The target is a bacteriocin immunity protein from Latilactobacillus.

Target sequence: MKNMPISRQQQIVTLLINLKYELSRQDSIELTTECIDNLTQPELNDFMINVALNQFLKEMTNLIGFEGLKLNQNAAEIVAQLKELSLKKTGRSPLSSLLFSSLFGNW

Starting binder, a nanobody numbered sequentially along its chain: QVQLVETGGGLVQAGGSLRLSCVASGGNSIILGVGWFRQAPGKERDFVAGIIWFDGTAYYQDSVKGRFTISRDNAKNTVYLQMNSLKPEDTAVYYCKAVGASRDRGYERYSVWGRGTLVTVSS

The predicted pose of the binder on its target:
């Protein structure tokens, strides 16, 4: 557990957990859960993280594009951030206010 | 499920300071965020401050900005609320709330509350 990178891996896992919370269609929930499980394994490196994330995004894009999955606004923004992280090691951080509202309510 | 215990409450004169602690224990959980809330007599529980776990970003109710600071110590699974320049209107029971997820619950997001710690600010 202490071997996990604090910033990038934790950010991806946090985004996936919050994406799962926003999803209602069971196949998308199961896909997201599988990715979380893969990314919480011990001894991950950047290559393994990228492979898991890219496979998840490929399958999620298929559900949206060809199998009728509709994402609400929060879910769509989370997927966009995950795509940014798949292309770079560091994602953009403007999602903190969206995550804050989701975690603690509108205050 | 994680369990939360608040400590550090007490009686203090206006203008004084207190530091609250929220210790998280138990469970194999991924913590997503921790927040402090307070409930004054006859009022609903209100947000005070919160921290997003992965990047440490902190948020504050307007009435406490500049006086209160939320921080964390990952090694001790502890979140702190430093309260300075306390006022009688800060009198309340202070609760910490954690939002997490764990593998044994399919990474379903959950929230838990601590038992609360009383802060009394005398004039």
């Amino acid at each position: 557990m202490k071997n996990m990178p604090i910033s990038r891996q934790q950010q991806i896992v946090t985004l996936l957990i919050n994406l799962k919370y926003e999803l209602s269609r069971q196949d998308s929930i199961e896909l997201t859960t599988e990715c979380i499980d893969n990314l919480t394994q011990p001894e991950l490196n950047d290559f393994m993280i990228n492979v898991a994330l890219n496979q998840f995004l490929k399958e999620m894009t298929n559900l949206i594009g060809f199998e009728g999955l509709k994402l609400n606004q929060n879910a769509a923004e989370i997927v966009a951030q995950l795509k940014e992280l798949s292309l770079k090691k560091t994602g953009r951080s403007p999602l903190s206010s969206l995550l804050f509202s989701s975690l603690f309510g509108n205050w | 499920q994680v369990q939360l215990v608040e400590t550090g409450g007490g009686l203090v004169q206006a203008g004084g300071s207190l530091r609250l602690s929220c210790v998280a224990s138990g469970g194999n959980s991924i913590i997503l965020g921790v927040g402090w809330f307070r409930q004054a007599p006859g009022k609903e529980r209100d947000f005070v401050a919160g921290i997003i776990w992965f990047d440490g970003t902190a948020y504050y109710q307007d009435s406490v900005k500049g006086r209160f600071t939320i921080s964390r110590d990952n090694a001790k699974n502890t979140v702190y609320l430093q309260m300075n320049s306390l006022k009688p209107e800060d009198t309340a029971v202070y609760y910490c709330k954690a939002v997490g997820a764990s593998r044994d619950r399919g990474y379903e997001r959950y929230s838990v509350w601590g038992r609360g710690t009383l802060v009394t600010v005398s004039s």

Every structure and outcome here is a computer prediction, not a measurement.

## Design 1: Leu32→Ser and Tyr107→Val

Leu32, in the binder's CDR1 loop, rests against target Thr14, Ile17 and Leu103. Tyr107, in CDR3, lies on target Thr33, Ile36 and Asp37 and hydrogen-bonds to Asp37 and Thr40. The short version for these swaps: likely much worse binding. No reliable pose emerges. Both remove packing surface, a plausible cause, though their effects cannot be separated. The starting nanobody remains the working design.

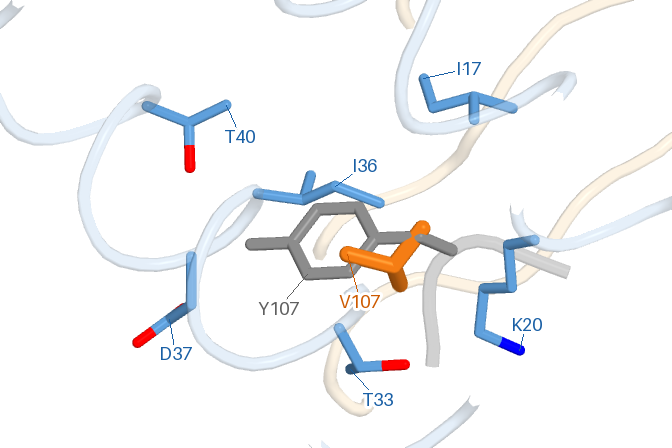
Tyr107→Val near target Ile36, Asp37 and Thr40, with the old side chain gray, the new one orange and target residues blue. These views use one predicted model apiece and draw its polar contacts as dashes; the text counts only contacts that most of the models share.

## Design 2: Arg103→Ser and Arg109→Asn

In CDR3, Arg103 forms a salt bridge with target Asp37, while Arg109 hydrogen-bonds to target Asn18 and Ser102 and leans on Tyr21. This variant is predicted to bind far less tightly than the working design. Its placement is uncertain, but short, neutral side chains probably cannot replace the arginines' reach and charge.

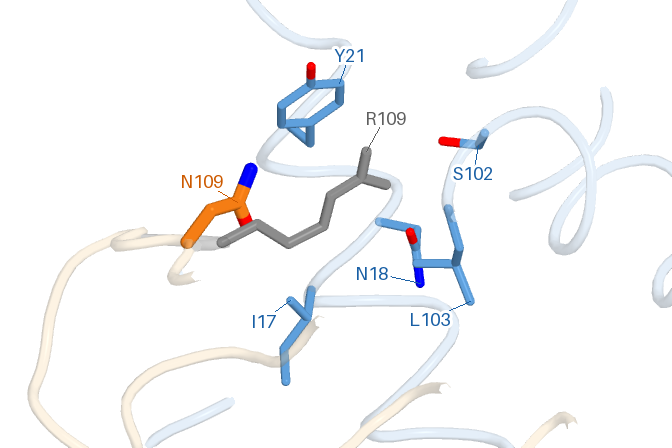
Arg109→Asn beside target Asn18, Tyr21 and Ser102.

## Design 3: Gly35→Asn

Gly35, in CDR1, only grazes target Phe104. With asparagine there, the nanobody is likely a poorer binder than the working design. Asn35 does pack against Phe104, so added contact need not help. A polar amide may be costly to bury beside an aromatic ring.

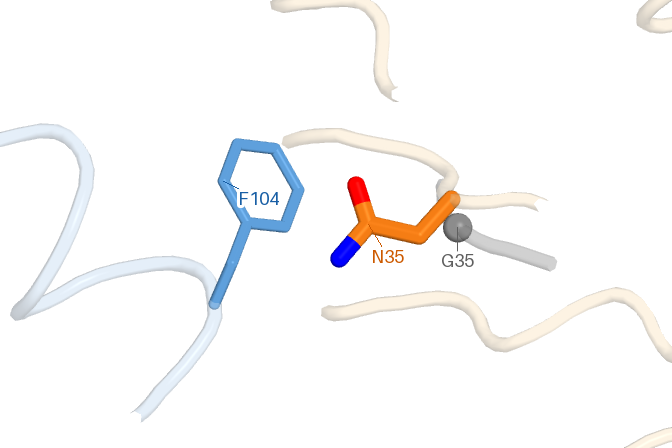
Gly35→Asn next to target Phe104.

## Design 4: Gly50→Glu

Gly50, in CDR2, also sits just within reach of target Phe104. The short version for Gly50→Glu: likely worse binding. The new contacts cannot be assigned with confidence. Glutamate brings bulk and charge toward a hydrophobic patch, and either could be unwelcome.

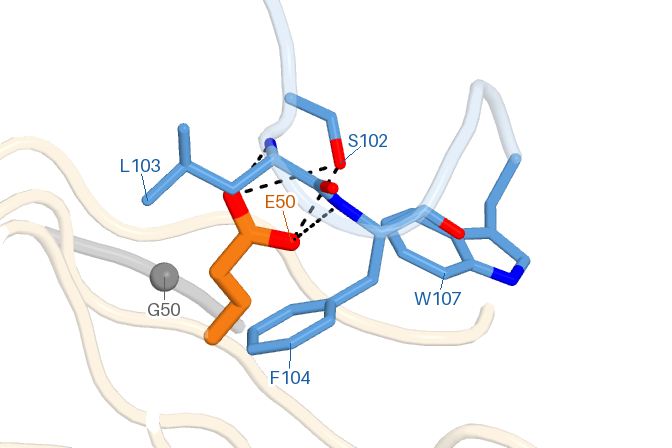
Gly50→Glu with target Leu103, Phe104 and Trp107.

## Design 5: Ile52→Trp and Tyr107→Glu

Ile52, in CDR2, nestles against target Leu99, Phe100 and Phe104, and binder Tyr107 hydrogen-bonds to target Asp37 and Thr40. The modelled complex is far weaker than the working design's and has no dependable geometry. Tryptophan may crowd its site, and glutamate may repel Asp37, but this pair cannot tell us which matters more.

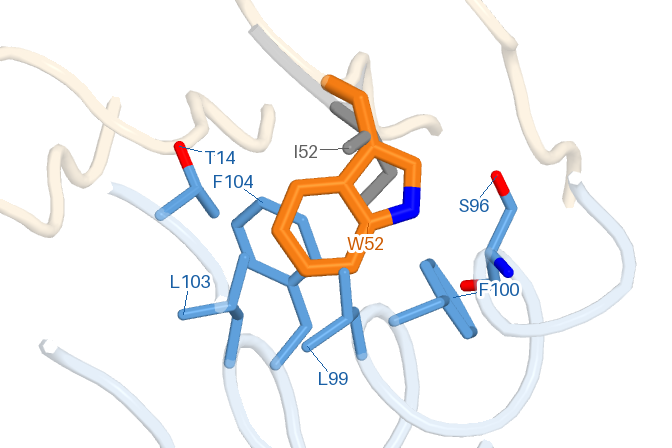
Ile52→Trp among target Leu99, Phe100 and Phe104.

## Design 6: Ala101→Leu

Ala101, in CDR3, sets its methyl group against target Ile17. Leucine here likely makes a much poorer binder than the working design. There is no trustworthy pose to inspect. Since both residues are hydrophobic, the probable trouble is size: alanine may already fill the available space.

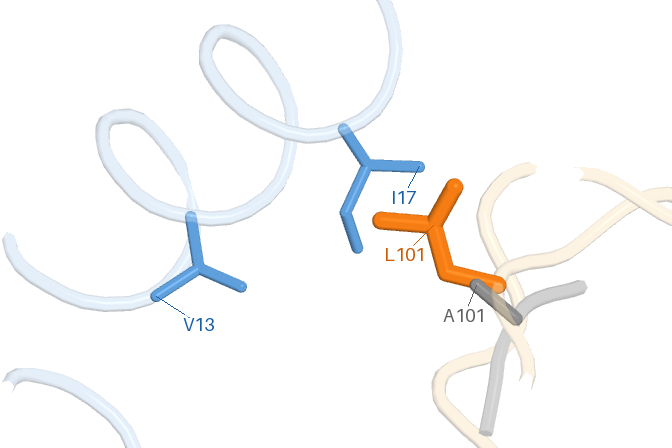
Ala101→Leu beside target Val13 and Ile17.

## Design 7: Tyr107→Met and Arg109→Val

Both CDR3 residues combine packing with hydrogen bonds, Tyr107 to target Asp37 and Thr40, and Arg109 to target Asn18 and Ser102. The short version for this pair: likely much worse binding. The binder's position is unresolved. Neither new side chain can reproduce those bonds, which suggests that hydrophobicity alone is insufficient here.

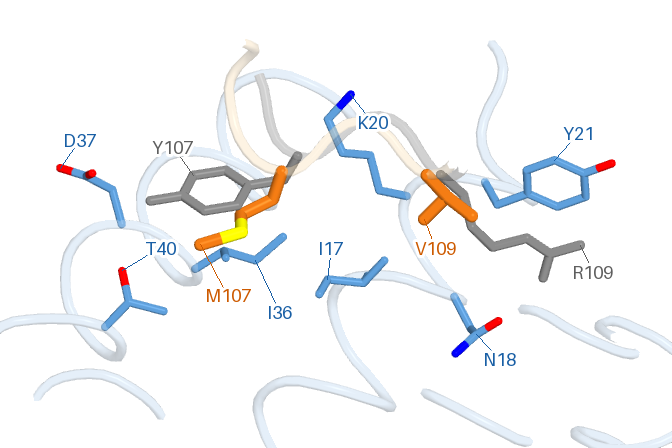
Tyr107→Met and Arg109→Val with target Asn18, Tyr21, Asp37 and Thr40.

## Design 8: Gly35→Tyr and Gly50→Asn

The two binder glycines that skim target Phe104 now change together. The variant is expected to bind much less tightly than the working design, and it finds no convincing pose. Together with designs 3 and 4, this suggests there is little room for side chains at these positions.

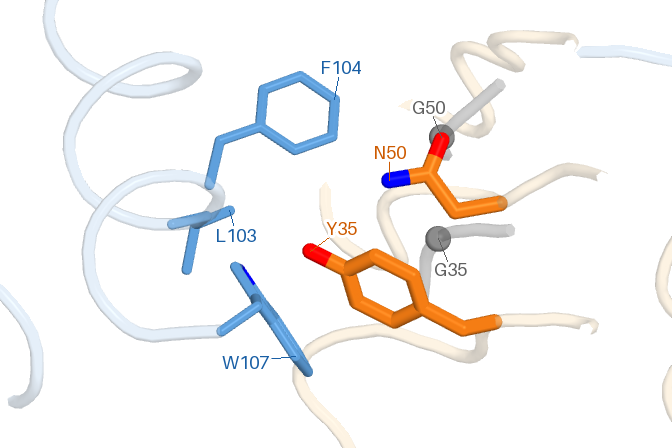
Gly35→Tyr and Gly50→Asn near target Leu103, Phe104 and Trp107.

## Design 9: Tyr107→Trp

Binder Tyr107, which contacts target Thr33, Ile36, Asp37 and Thr40, now changes alone. Tyr107→Trp in the binder: likely a better binder than the working design. The tryptophan packs against target Ile17, Lys20, Ile36 and Thr40 and still hydrogen-bonds to Asp37, though the Thr33 contact and the bond to Thr40 go. Its larger ring seems to span more of the helical surface while retaining a hydrogen-bond donor. This becomes the working design.

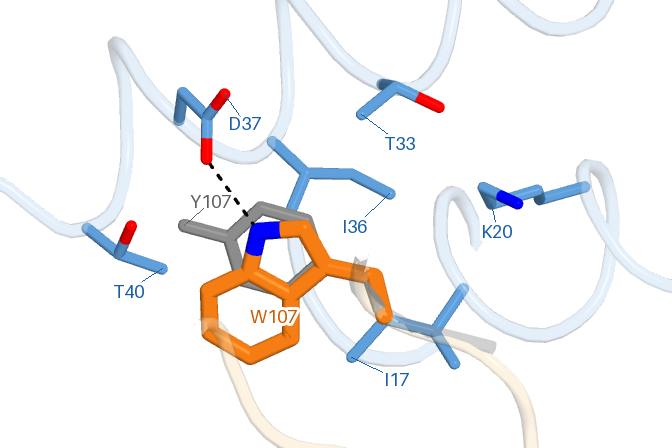
Tyr107→Trp among target Ile17, Lys20, Ile36, Asp37 and Thr40.

## Design 10: Trp107→Gly

This swap removes the binder ring that reaches from target Ile17 to Thr40. The short version for Trp107→Gly: likely far worse binding. Glycine only brushes target Ile17, Lys20, Tyr21 and Ile36, and binder Arg103 loses its salt bridge to target Asp37. New contacts elsewhere, such as binder Phe54 on target Gly91, apparently cannot make up for the missing ring. Trp107 stays.

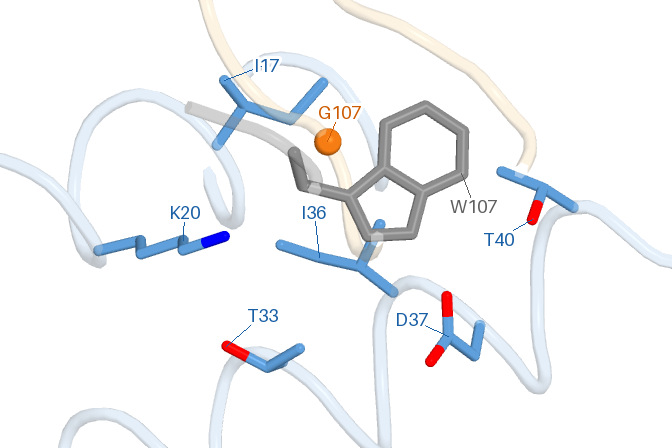
Trp107→Gly with target Ile17, Lys20, Ile36 and Asp37.

## Design 11: Ile52→Trp

In the working design, binder Ile52 rests on target Leu99 and Phe100. With tryptophan there, the complex is predicted to hold far less tightly. The binder shifts: Trp52 meets target Ile6, Gln10, Leu99 and Leu103, while binder Phe54 leaves target Gln11 and Leu99, and binder Ile30 leaves target Ile17. The ring probably fits only by displacing other contacts.

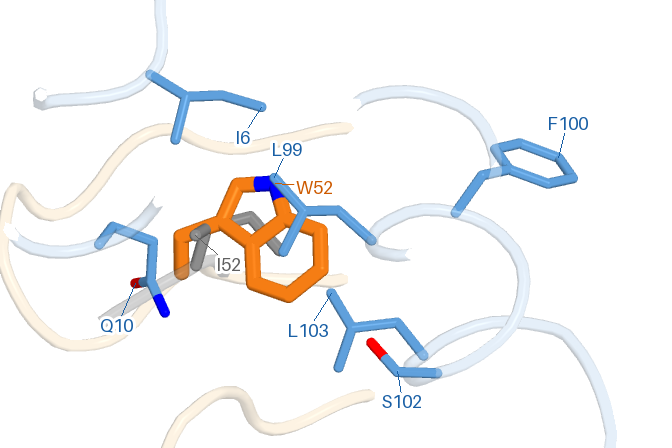
Ile52→Trp near target Ile6, Gln10, Leu99 and Leu103, with the old binder overlaid on the new pose.

## Design 12: Lys97→Asn

Lys97, at the base of CDR3, makes only glancing contact with target Leu103 and Phe104. Asparagine here likely gives a better binder than the working design. Asn97 hardly reaches Phe104, so the contacts do not explain the gain. One possibility is that removing a charge near hydrophobic residues makes them easier to bury. The swap joins the working design.

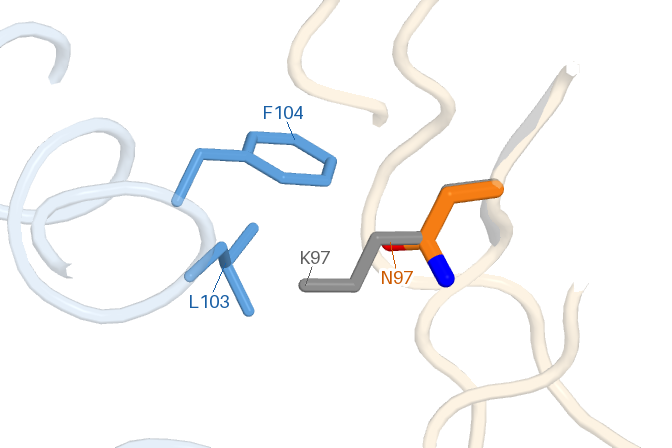
Lys97→Asn beside target Leu103 and Phe104.

## Design 13: Tyr59→Thr

Tyr59, in CDR2, hydrogen-bonds to the backbone of target Ser96 and Ser97 and packs against both and Phe100. The short version for Tyr59→Thr: likely worse binding. Threonine keeps only the Phe100 contact, and binder Arg72 loses a backbone hydrogen bond to target Asn3. Threonine also has a hydroxyl, but presumably holds it too far from the target's backbone.

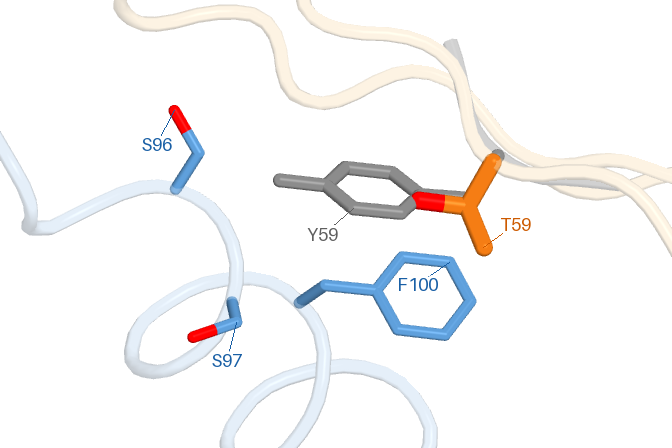
Tyr59→Thr with target Ser96, Ser97 and Phe100.

## Design 14: Glu108→Pro

Glu108, in CDR3, forms a salt bridge with target Lys20. The proline variant is computed to bind much less tightly than the working design. It docks differently, with Pro108 against target Asn38, Met48, Val51 and Ala52 and making backbone hydrogen bonds to Asn38 and Gln41. Proline removes the charge and restricts the loop's backbone, and either could undermine the earlier arrangement.

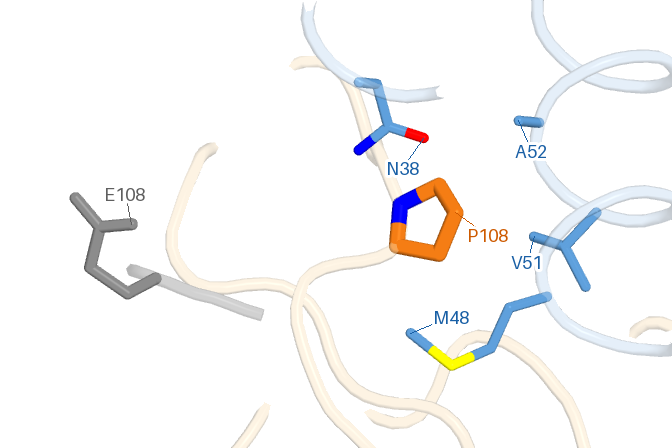
Glu108→Pro near target Asn38, Met48, Val51 and Ala52, with the old binder overlaid on the new pose.

## Design 15: Trp107→Tyr

Binder Trp107, which covers target Ile17, Lys20, Ile36 and Thr40 and bonds to Asp37, returns to tyrosine. The result is likely a far poorer binder than the working design. Tyrosine touches Ile17 and Ile36 and hydrogen-bonds to Thr40, but lacks the Lys20 packing and the Asp37 bond. This supports the inference from design 9 that tryptophan fits the site more fully.

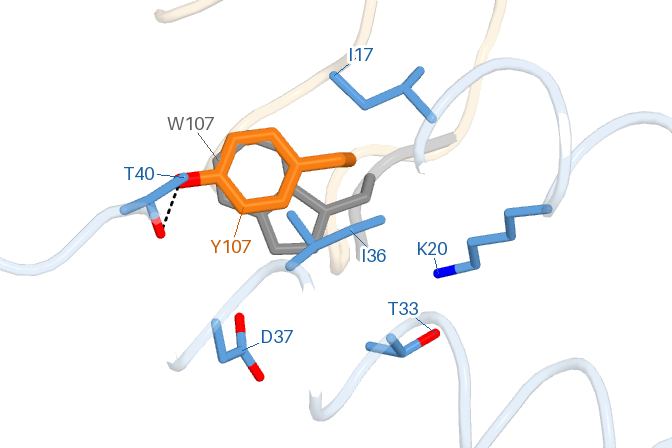
Trp107→Tyr among target Ile17, Lys20, Ile36, Asp37 and Thr40.

## Design 16: Trp53→Tyr and Arg103→Lys

Trp53, in CDR2, scarcely meets target Ile6, while binder Arg103 has a salt bridge to target Asp37 and a hydrogen bond to Thr40. The short version for these swaps: likely better binding. Tyr53 stays marginal, and Lys103 only grazes Asp37. Elsewhere, binder Arg109 gains packing on target Ile17, and a backbone hydrogen bond to target Asn3 passes from binder Gly56 to Ile70. These contacts offer no clear explanation, and neither swap can be credited alone. Both enter the working design.

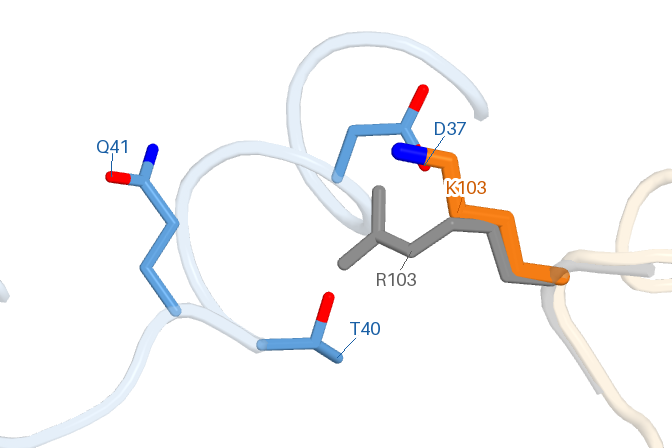
Arg103→Lys beside target Asp37, Thr40 and Gln41.

## Design 17: Val34→Trp and Gly106→Glu

Val34, in CDR1, lies at the fringe of target Phe104, and Gly106, in CDR3, makes a backbone hydrogen bond to target Lys20. This variant is predicted to bind less tightly than the working design. Both contacts persist, but binder Ile30, Ile51 and Phe54 lose their packing on target Ile17, Asn3 and Leu95, respectively. Despite new contacts with target Gln10 and Thr14, the added bulk may unsettle the loops. Neither swap is kept.

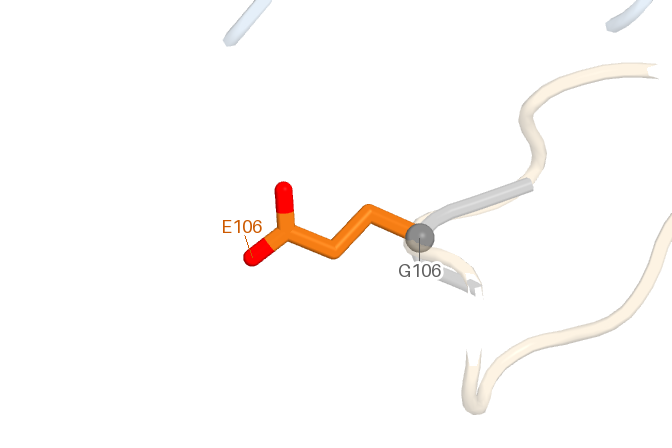
Gly106→Glu, with no target residue close enough to be drawn.

## The final design and what the target wants

The best design overall is design 16, which carries Trp53→Tyr, Lys97→Asn, Arg103→Lys and Tyr107→Trp. It is predicted to bind far better than the starting nanobody, with a confidently modelled interface.

Final sequence: QVQLVETGGGLVQAGGSLRLSCVASGGNSIILGVGWFRQAPGKERDFVAGIIYFDGTAYYQDSVKGRFTISRDNAKNTVYLQMNSLKPEDTAVYYCNAVGASKDRGWERYSVWGRGTLVTVSS

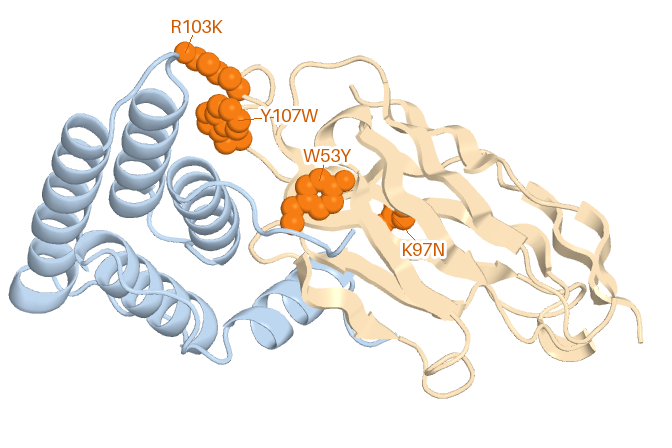
The whole final complex, with the target pale blue, the binder pale orange and side chains that differ from the start as orange spheres.

The predictions favor a CDR3 that combines broad packing with well-placed polar groups. The clearest preference is tryptophan at binder position 107, spanning target Ile17, Lys20, Ile36 and Thr40 while bonding to Asp37. They also favor keeping binder Glu108 opposite target Lys20, and binder Arg109 at target Asn18, Tyr21 and Ser102, although Arg109 is only ever changed alongside another residue. The salt bridge from binder position 103 appears dispensable.

Around the target's hydrophobic Leu99, Phe100, Leu103 and Phe104, the predictions favor a binder with medium-sized isoleucine at 52, tyrosine at 59 to reach the backbone of target Ser96 and Ser97, and neutral asparagine over lysine at 97. Binder Leu32, Phe37, Phe47, Phe54 and Val99 also cover this surface in the model, though none is tested alone.

The changes to avoid, by these predictions, are extra bulk at binder Gly35, Gly50, Ile52 and Ala101, proline at 108, and smaller side chains at 59 and 107. A larger residue seems to help only where the target has room for it and the surrounding contacts can stay in place.